The target surface covered by this binder is a helical face of a Myxococcota acyl carrier protein. Acyl carrier proteins hold growing acyl chains on a cofactor arm attached to a conserved serine, here S39. Beside S39 lie the apolar L40, L43 and L46, then S47 and C48, with L59, A62 and M63 further along. Acidic residues, E44, D51, E58 and D60, border this greasy strip.

Target sequence: MSDAPNRDRVVAMVAKILKLEAEKINGSDRLREDLGMDSLASLELLSCISDELDVDIELDEAMELVTIDDACAFVDRVSSEQRGA

The binder is a small helical protein that meets this face with its helices 3 and 4. Structures and binding outcomes alike were computed by a model; nothing was measured.

Starting binder, the first parent: EKRVLKEIFRELADEFIKAFKDNSDPEAEYLKNAARRAKTFGKGPVEDMLAILSKLVDFLFKIFKKIDPEESRRLFRIILRFLKAVRRARREQ

The two are predicted to dock like this:
Amino acid sequence: MSDAPNRDRVVAMVAKILKLEAEKINGSDRLREDLGMDSLASLELLSCISDELDVDIELDEAMELVTIDDACAFVDRVSSEQRGA
Amino acid sequence: EKRVLKEIFRELADEFIKAFKDNSDPEAEYLKNAARRAKTFGKGPVEDMLAILSKLVDFLFKIFKKIDPEESRRLFRIILRFLKAVRRARREQ
């Protein structure tokens, strides 16, 4: 739907960090168990999202991001809250 | 650039040492000493700082429930700031 741009951004970030082909990343993939992100790679992803969106990510929020879909939902939510700017 | 990375890493090391000043767990003692050494050397390559950071992060994930929640949040914020600085530094090369 019209939310595809944020998904494309998240998938591109993950693909770059993990050196994977973006086309092989699925929304249901778990960052750690399915895609093999370790603790540092996970923090790199969060820092990339924070930098790209110019937002602060809190620890509690970070702990809820298990799958690609979770990351996309977070980006969508944060982007929607900033729409009024 | 490398100066900014060292300054953020020093802040991270100081906050970690402060958060675990009364903790006698051997892993905590090792990491505090590693952080002190990295802070003092100042001239190490970014890869050395990342290696220490990786071990700190693994430890923090194991024990974040046992430390002050505000300290956990502060450490998390500094770590993200450091990683953003590393990414920006690598992009300029």

### Design 1: F76L/L83T

Both replacements fell on binder helix 4. F76 had packed against target L43, L46, E58, L59 and A62, and L83 against L40, L43 and E44. The design ranked far lower than the parent, which was kept. The model no longer settled on a definite placement, so no new contacts could be read. Loss of apolar bulk at both sites probably contributed.

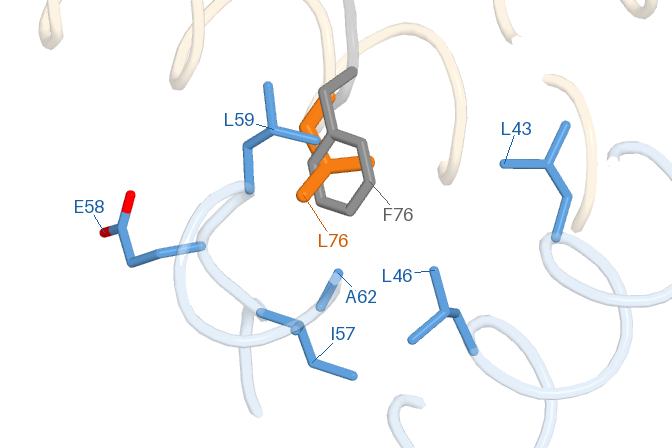
Binder F76L, old side chain gray and new one orange, with target L43, L46, I57, E58, L59 and A62 in blue. Here and below, any dashes link polar atoms that lie close in one sampled model; some don't hold up in repeat predictions, and the text doesn't count them.

### Design 2: L53F/K84E

L53, on helix 3, had packed on target L40. K84, on helix 4, had packed on S47 and D51 and hydrogen-bonded to S50. In the prediction this design came out far behind, and the parent stayed. The binding arrangement was lost. Glutamate at 84 would place a negative charge near D51, a likely source of repulsion, though the part played by F53 is unresolved.

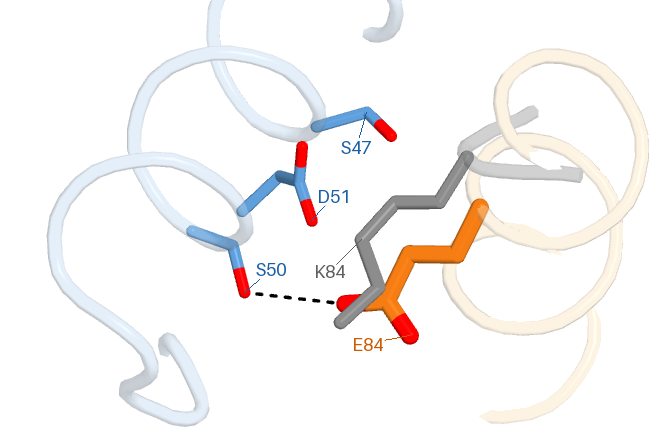
Binder K84E beside target S47, S50 and D51.

### Design 3: F61I/R73L/F76L

F61 had packed on target S39, R73 had made only slight contact with D60, and F76 had filled the apolar strip from L43 to A62. The modelled interaction became far weaker, leaving the parent in place. No dependable interface remained to inspect. Leucine is smaller than phenylalanine and not aromatic, which may have mattered at 76, but the three replacements were not separated.

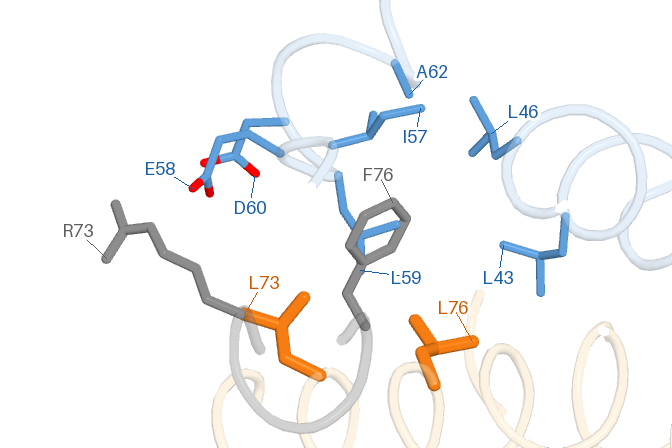
Binder F76L and R73L with target L43, L46, I57, E58, L59, D60 and A62.

### Design 4: I17L/S72A/L75V/R91A

I17 and L75 had no steady contact with the target. S72 lightly touched L59, and R91 lightly touched D51. The prediction was level with the parent, which was retained. A72 still brushed L59, while A91 left D51. Elsewhere, R73 formed a salt bridge with D60 and L83 packed on S47, but R87 lost its hydrogen bond to S47. The replaced residues had contributed little contact, which probably explains the small effect.

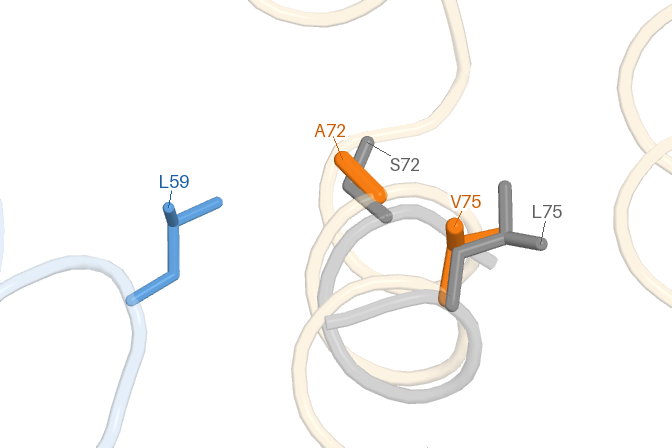
Binder S72A and L75V near target L59.

### Design 5: L50Y/R87Y

L50 had only grazed target L40. R87 had packed on S47 and C48, hydrogen-bonded to S47 and to the backbone of E44 and S47, and paired with D51 in a salt bridge. The design ranked about equal to the parent, so neither replacement was carried forward. Y50 packed on L40 and hydrogen-bonded to E44; Y87 packed on C48 and D51 and hydrogen-bonded to E52. These polar aromatic contacts may have offset the lost arginine charge.

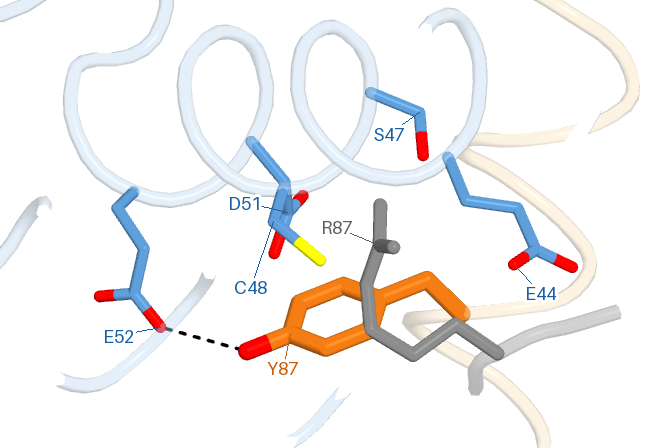
Binder R87Y with target E44, S47, C48, D51 and E52.

### Design 6: F76W/L80I/R87Q

F76 had spanned target L43, L46, E58, L59 and A62; L80 had packed on L43, L46 and S47; R87 had bonded to E44, S47 and D51. The modelled interaction was weaker, and the parent was kept. W76 held all the old packing and added a hydrogen bond to the I57 backbone. I80, however, only skimmed L43, and Q87 kept just a hydrogen bond to S47. The uncharged glutamine could not replace the salt bridge to D51, a plausible part of the loss.

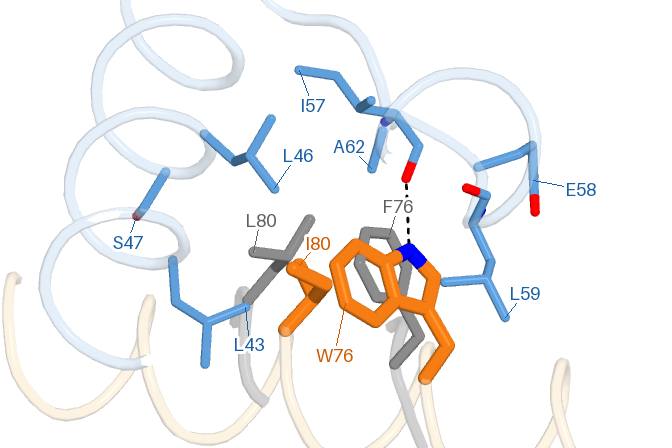
Binder F76W and L80I with target L43, L46, S47, I57, E58, L59 and A62.

### Design 7: F61Y/F76Y

F61 had packed on target S39, and F76 on the strip running from L43 to A62. The outcome was essentially unchanged, and the parent stayed. Y61 moved its packing to R32 and M63. Y76 packed on L43, I57, E58 and L59 and hydrogen-bonded to the I57 backbone. K84 gained a salt bridge with D51 but lost its bond to S50, and L80 left L46. Tyrosine kept an aromatic ring at 76, which probably helped preserve the interface.

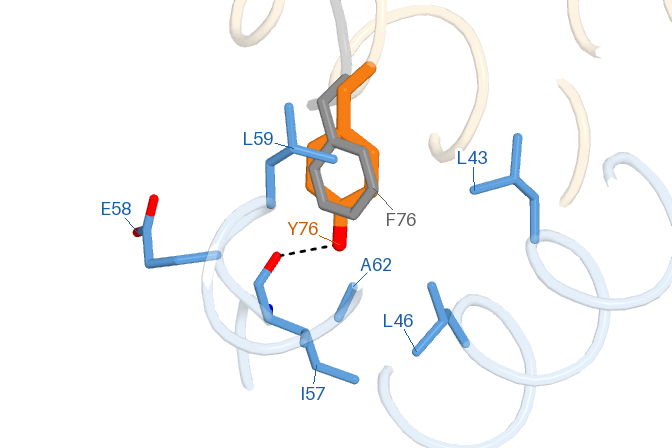
Binder F76Y with target L43, L46, I57, E58, L59 and A62.

### Design 8: R77T/K84L/R87Y

R77 had no steady target contact. K84 had reached S47, S50 and D51, while R87 had engaged E44, S47, C48 and D51. This design fell far behind in the prediction, and the parent remained. The model gave no reliable placement. Y87 had been tolerated in design 5, in different company; here leucine at 84 also removed a positive charge near D51, a possible contributor.

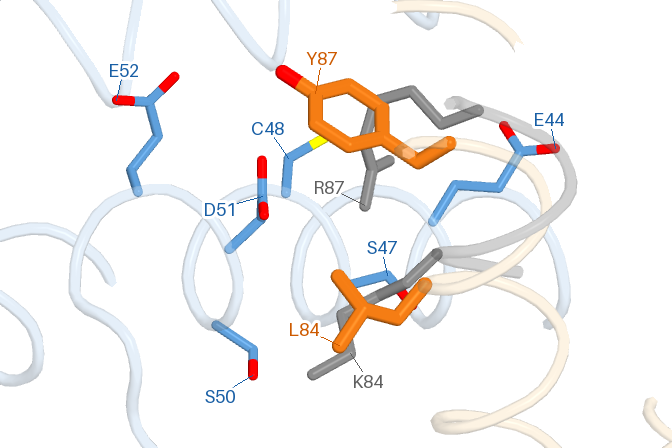
Binder R87Y and K84L with target E44, S47, C48, S50, D51 and E52.

### Design 9: S72I/F76L/L83K

S72 had barely met target L59, F76 had packed from L43 to A62, and L83 had packed on L40, L43 and E44. The result was a far weaker modelled interaction, with the parent unchanged. The interface could not be placed with confidence. Lysine at 83 would bring a charge towards L40 and L43, a probable mismatch, although F76L was present as well.

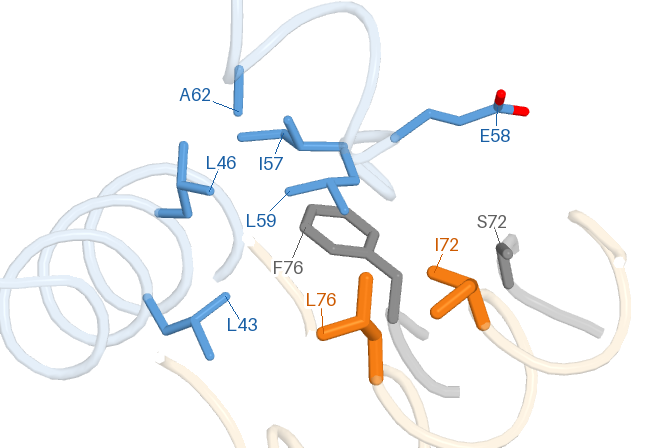
Binder F76L and S72I with target L43, L46, I57, E58, L59 and A62.

### Design 10: L50T/F76S/L80A/L83M

L50 had lightly touched target L40. F76, L80 and L83 had together covered L40, L43, L46, L59 and A62. The design ranked far below the parent, which was kept. No stable docking was predicted. Serine at 76 and alanine at 80 removed much apolar bulk, the likeliest reason; the effect of M83 cannot be judged from this combination.

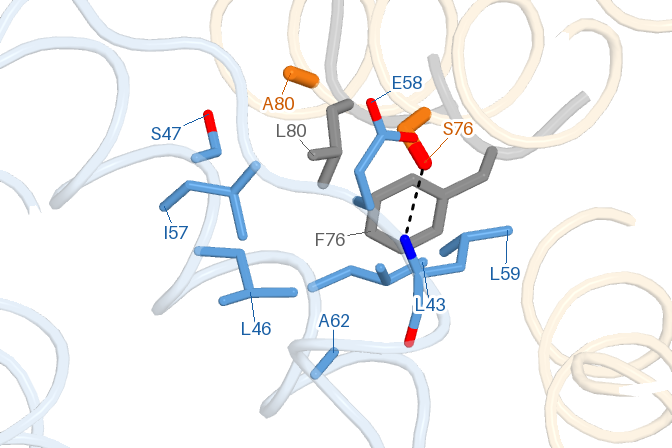
Binder F76S and L80A with target L43, L46, S47, I57, E58, L59 and A62.

### Design 11: S72I/R77Y/L83T/K84H

S72 had made slight contact with target L59, and R77 none that was steady. L83 had packed on L40, L43 and E44, and K84 on S47 and D51, with a hydrogen bond to S50. The design came out behind, so the parent stayed. I72 packed on L59, Y77 remained uninvolved, T83 kept L43 and met S47, and H84 packed on and hydrogen-bonded to S47. I79 gained L43 as F76 lost it. Smaller, more polar threonine probably served the leucine-rich surface less well.

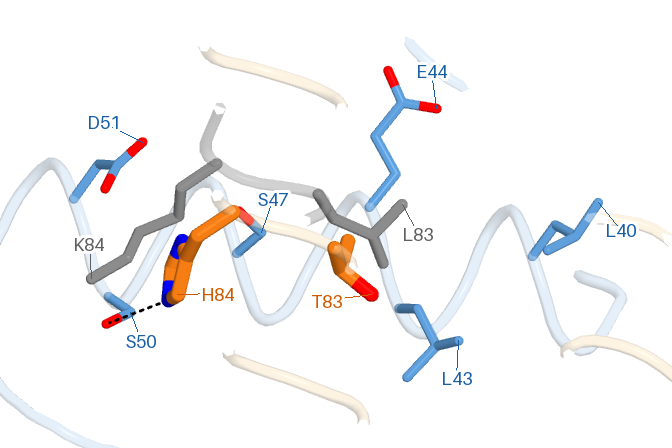
Binder K84H and L83T with target L40, L43, E44, S47, S50 and D51.

### Design 12: L50A/L53F/R87A

L50 had grazed target L40, L53 had packed on it, and R87 had bonded to E44, S47 and D51. The predicted binding dropped far below that of the parent, which was retained. The complex lost its defined arrangement. Alanine at 87 could supply neither the charge nor the hydrogen bonds of arginine, a likely handicap, but F53 and A50 may also have contributed.

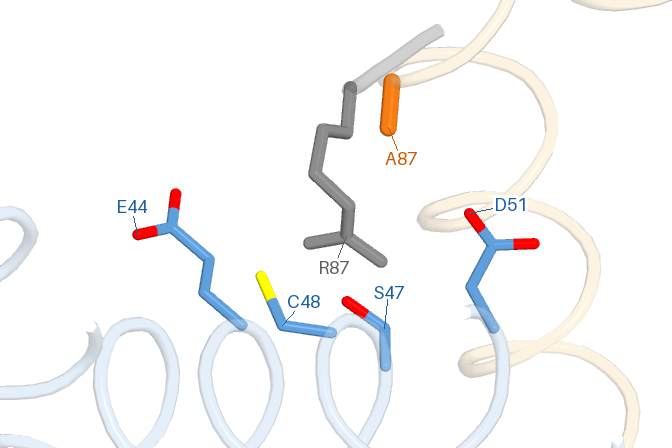
Binder R87A with target E44, S47, C48 and D51.

### Design 13: F61V/S72A

F61 had packed on target S39, and S72 had lightly touched L59. This design ranked higher and became the new parent, carrying V61 and A72 forward. V61 only brushed S39, and A72 still brushed L59. R73 gained a salt bridge with D60 and I79 packed on L43, while R87 lost its hydrogen bond to S47. The smaller valine may have allowed a better overall fit, but the contacts do not settle the cause.

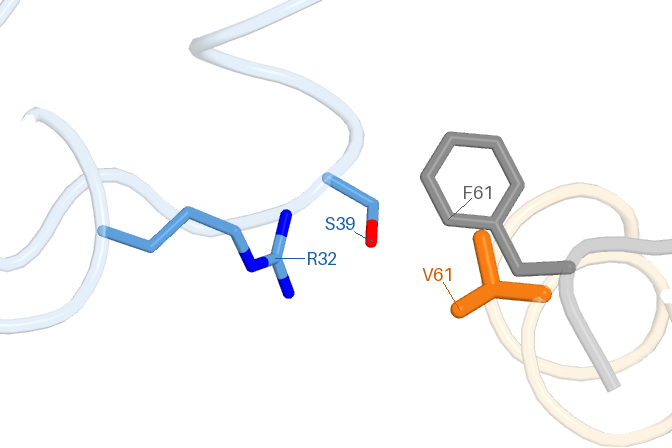
Binder F61V with target R32 and S39.

### Design 14: E1S/I63N/F64W/A89E

In the new parent, F64 packed on target L59; E1, I63 and A89 had no steady contact. The modelled interaction grew stronger, and all four replacements were carried forward. W64 packed on both L59 and M63, while the other three new residues stayed clear of the target. V57 gained L40, D58 hydrogen-bonded to S39, and the L80 backbone hydrogen-bonded to S47. K84 lost its contacts with S47 and S50. Tryptophan's larger aromatic surface probably helped, though it was not tested alone.

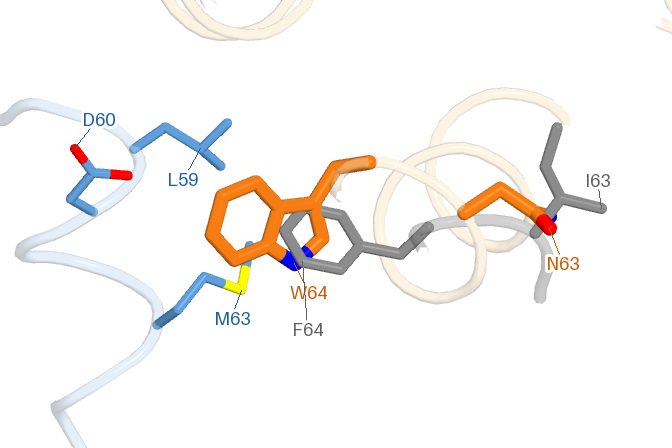
Binder F64W and I63N with target L59, D60 and M63.

### Design 15: D58S/W64Y/L80Y/R87Q

D58 had hydrogen-bonded to target S39, and W64 had packed on L59 and M63. L80 had packed on L43, L46 and S47, and R87 had engaged S47, C48 and D51. The design finished far behind its parent, which was kept. The predicted interface dissolved. Tyrosine is bulkier and more polar than leucine, so it may have suited the apolar site at 80 poorly, but four replacements were confounded.

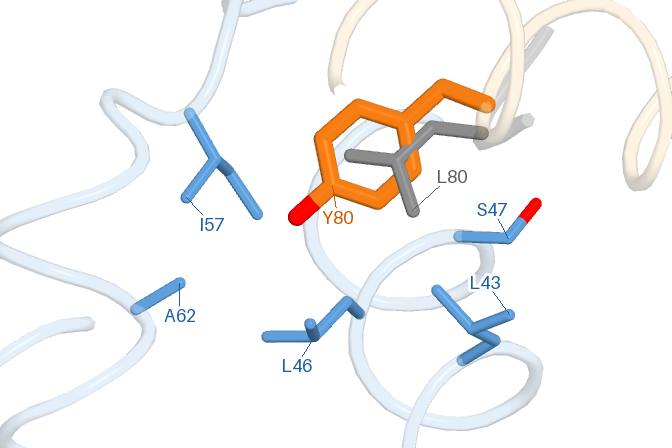
Binder L80Y with target L43, L46, S47, I57 and A62.

### Design 16: L50M/L80E/R87S

L50 had lightly met target L40, L80 had packed on L43, L46 and S47, and R87 had paired with D51 and bonded to S47. Again the prediction was far weaker, and the parent stayed. No trustworthy contacts survived. Glutamate at 80 would set a negative charge against L43 and L46, a likely mismatch, while serine at 87 gave up the arginine's positive charge.

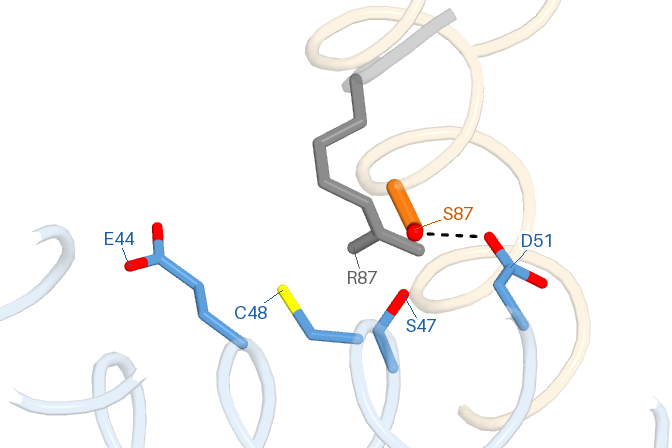
Binder R87S with target E44, S47, C48 and D51.

### Design 17: M49Q/F59Y/L60F

None of the three helix 3 residues had steady contact with the target. The design came out ahead, and Q49, Y59 and F60 joined the parent. F60 now packed on target L59, while Q49 and Y59 remained out of contact. R87 packed on E44 and formed a salt bridge with it, as R77 lost its salt bridge with E58. The larger aromatic side chain at 60 probably added useful apolar contact.

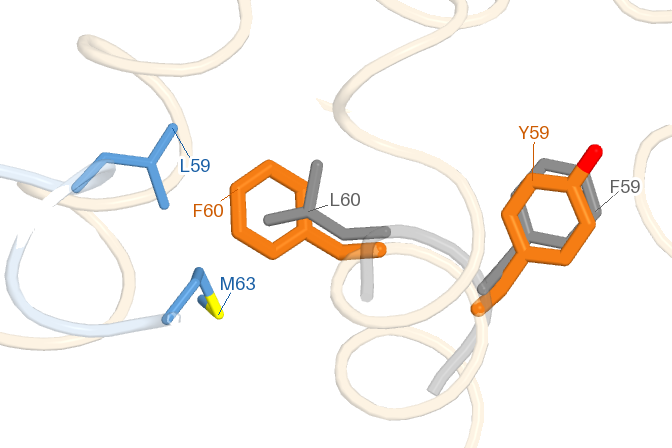
Binder L60F and F59Y with target L59 and M63.

### Design 18: D58E/F60Y/I79R

D58 had hydrogen-bonded to target S39, F60 had packed on L59, and I79 had packed on L43. The design ranked lower, so the parent was retained. E58 lay close to the like-charged D38, Y60 only grazed L59, and R79 still packed on L43. R77 regained E58, L83 met E44 and K84 met S47, but V57 lost L40, V61 lost S39 and F76 lost I57. Repulsion between E58 and D38 may have contributed.

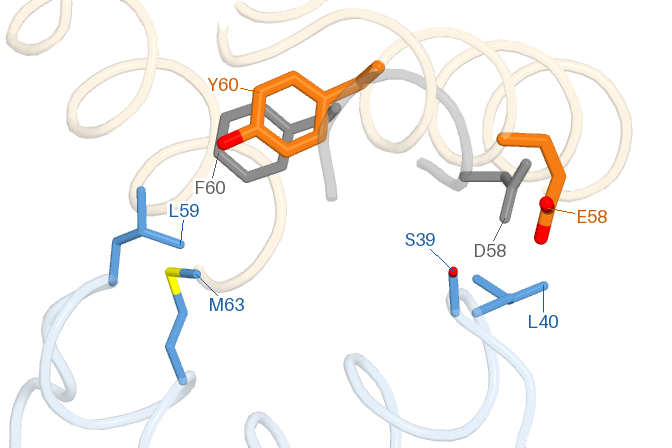
Binder D58E and F60Y with target S39, L40, L59 and M63.

### The overall best

The highest-ranked design was the one from design 17, which combined the replacements of designs 13, 14 and 17. Its modelled interaction was far stronger than that of the starting binder.

Final binder: SKRVLKEIFRELADEFIKAFKDNSDPEAEYLKNAARRAKTFGKGPVEDQLAILSKLVDYFVKNWKKIDPEEARRLFRIILRFLKAVRRERREQ

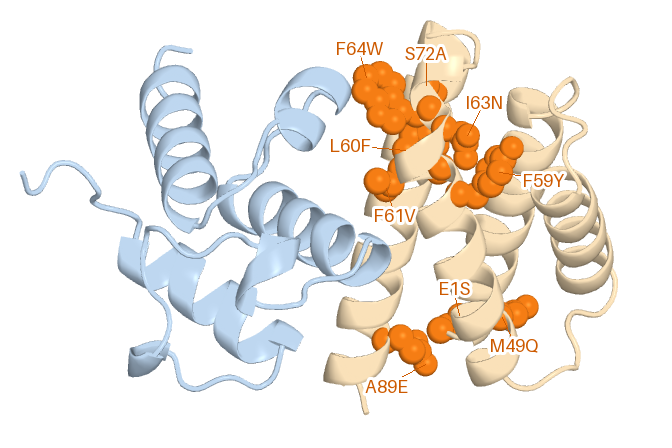
The whole final complex, target pale blue and binder pale orange, with side chains that differ from the start shown as orange spheres.

### What this target favored in a binder

The predictions favored an apolar core from helix 4. Position 76 called for a large aromatic: tyrosine held level in its one test, tryptophan appeared in a weaker design, and every design with leucine or serine collapsed. Leucine was the best residue seen at 80 and 83; polar, charged or otherwise altered side chains there always accompanied losses. On helix 3, leucine at 53 was favored over phenylalanine, while tryptophan at 64 and phenylalanine at 60 accompanied gains by covering L59.

Around the acidic rim, lysine at 84 and arginine at 87 suited D51 and E44. Tyrosine at 87 was tolerated once, so the arginine was not strictly required. Aspartate at 58 suited S39 better than the serine or glutamate tried. The predictions advised against shrinking the residue at 76, placing charge at 80 or 83, or adding negative charge at 84. Because the replacements were always made in groups, each of these lessons remains an inference.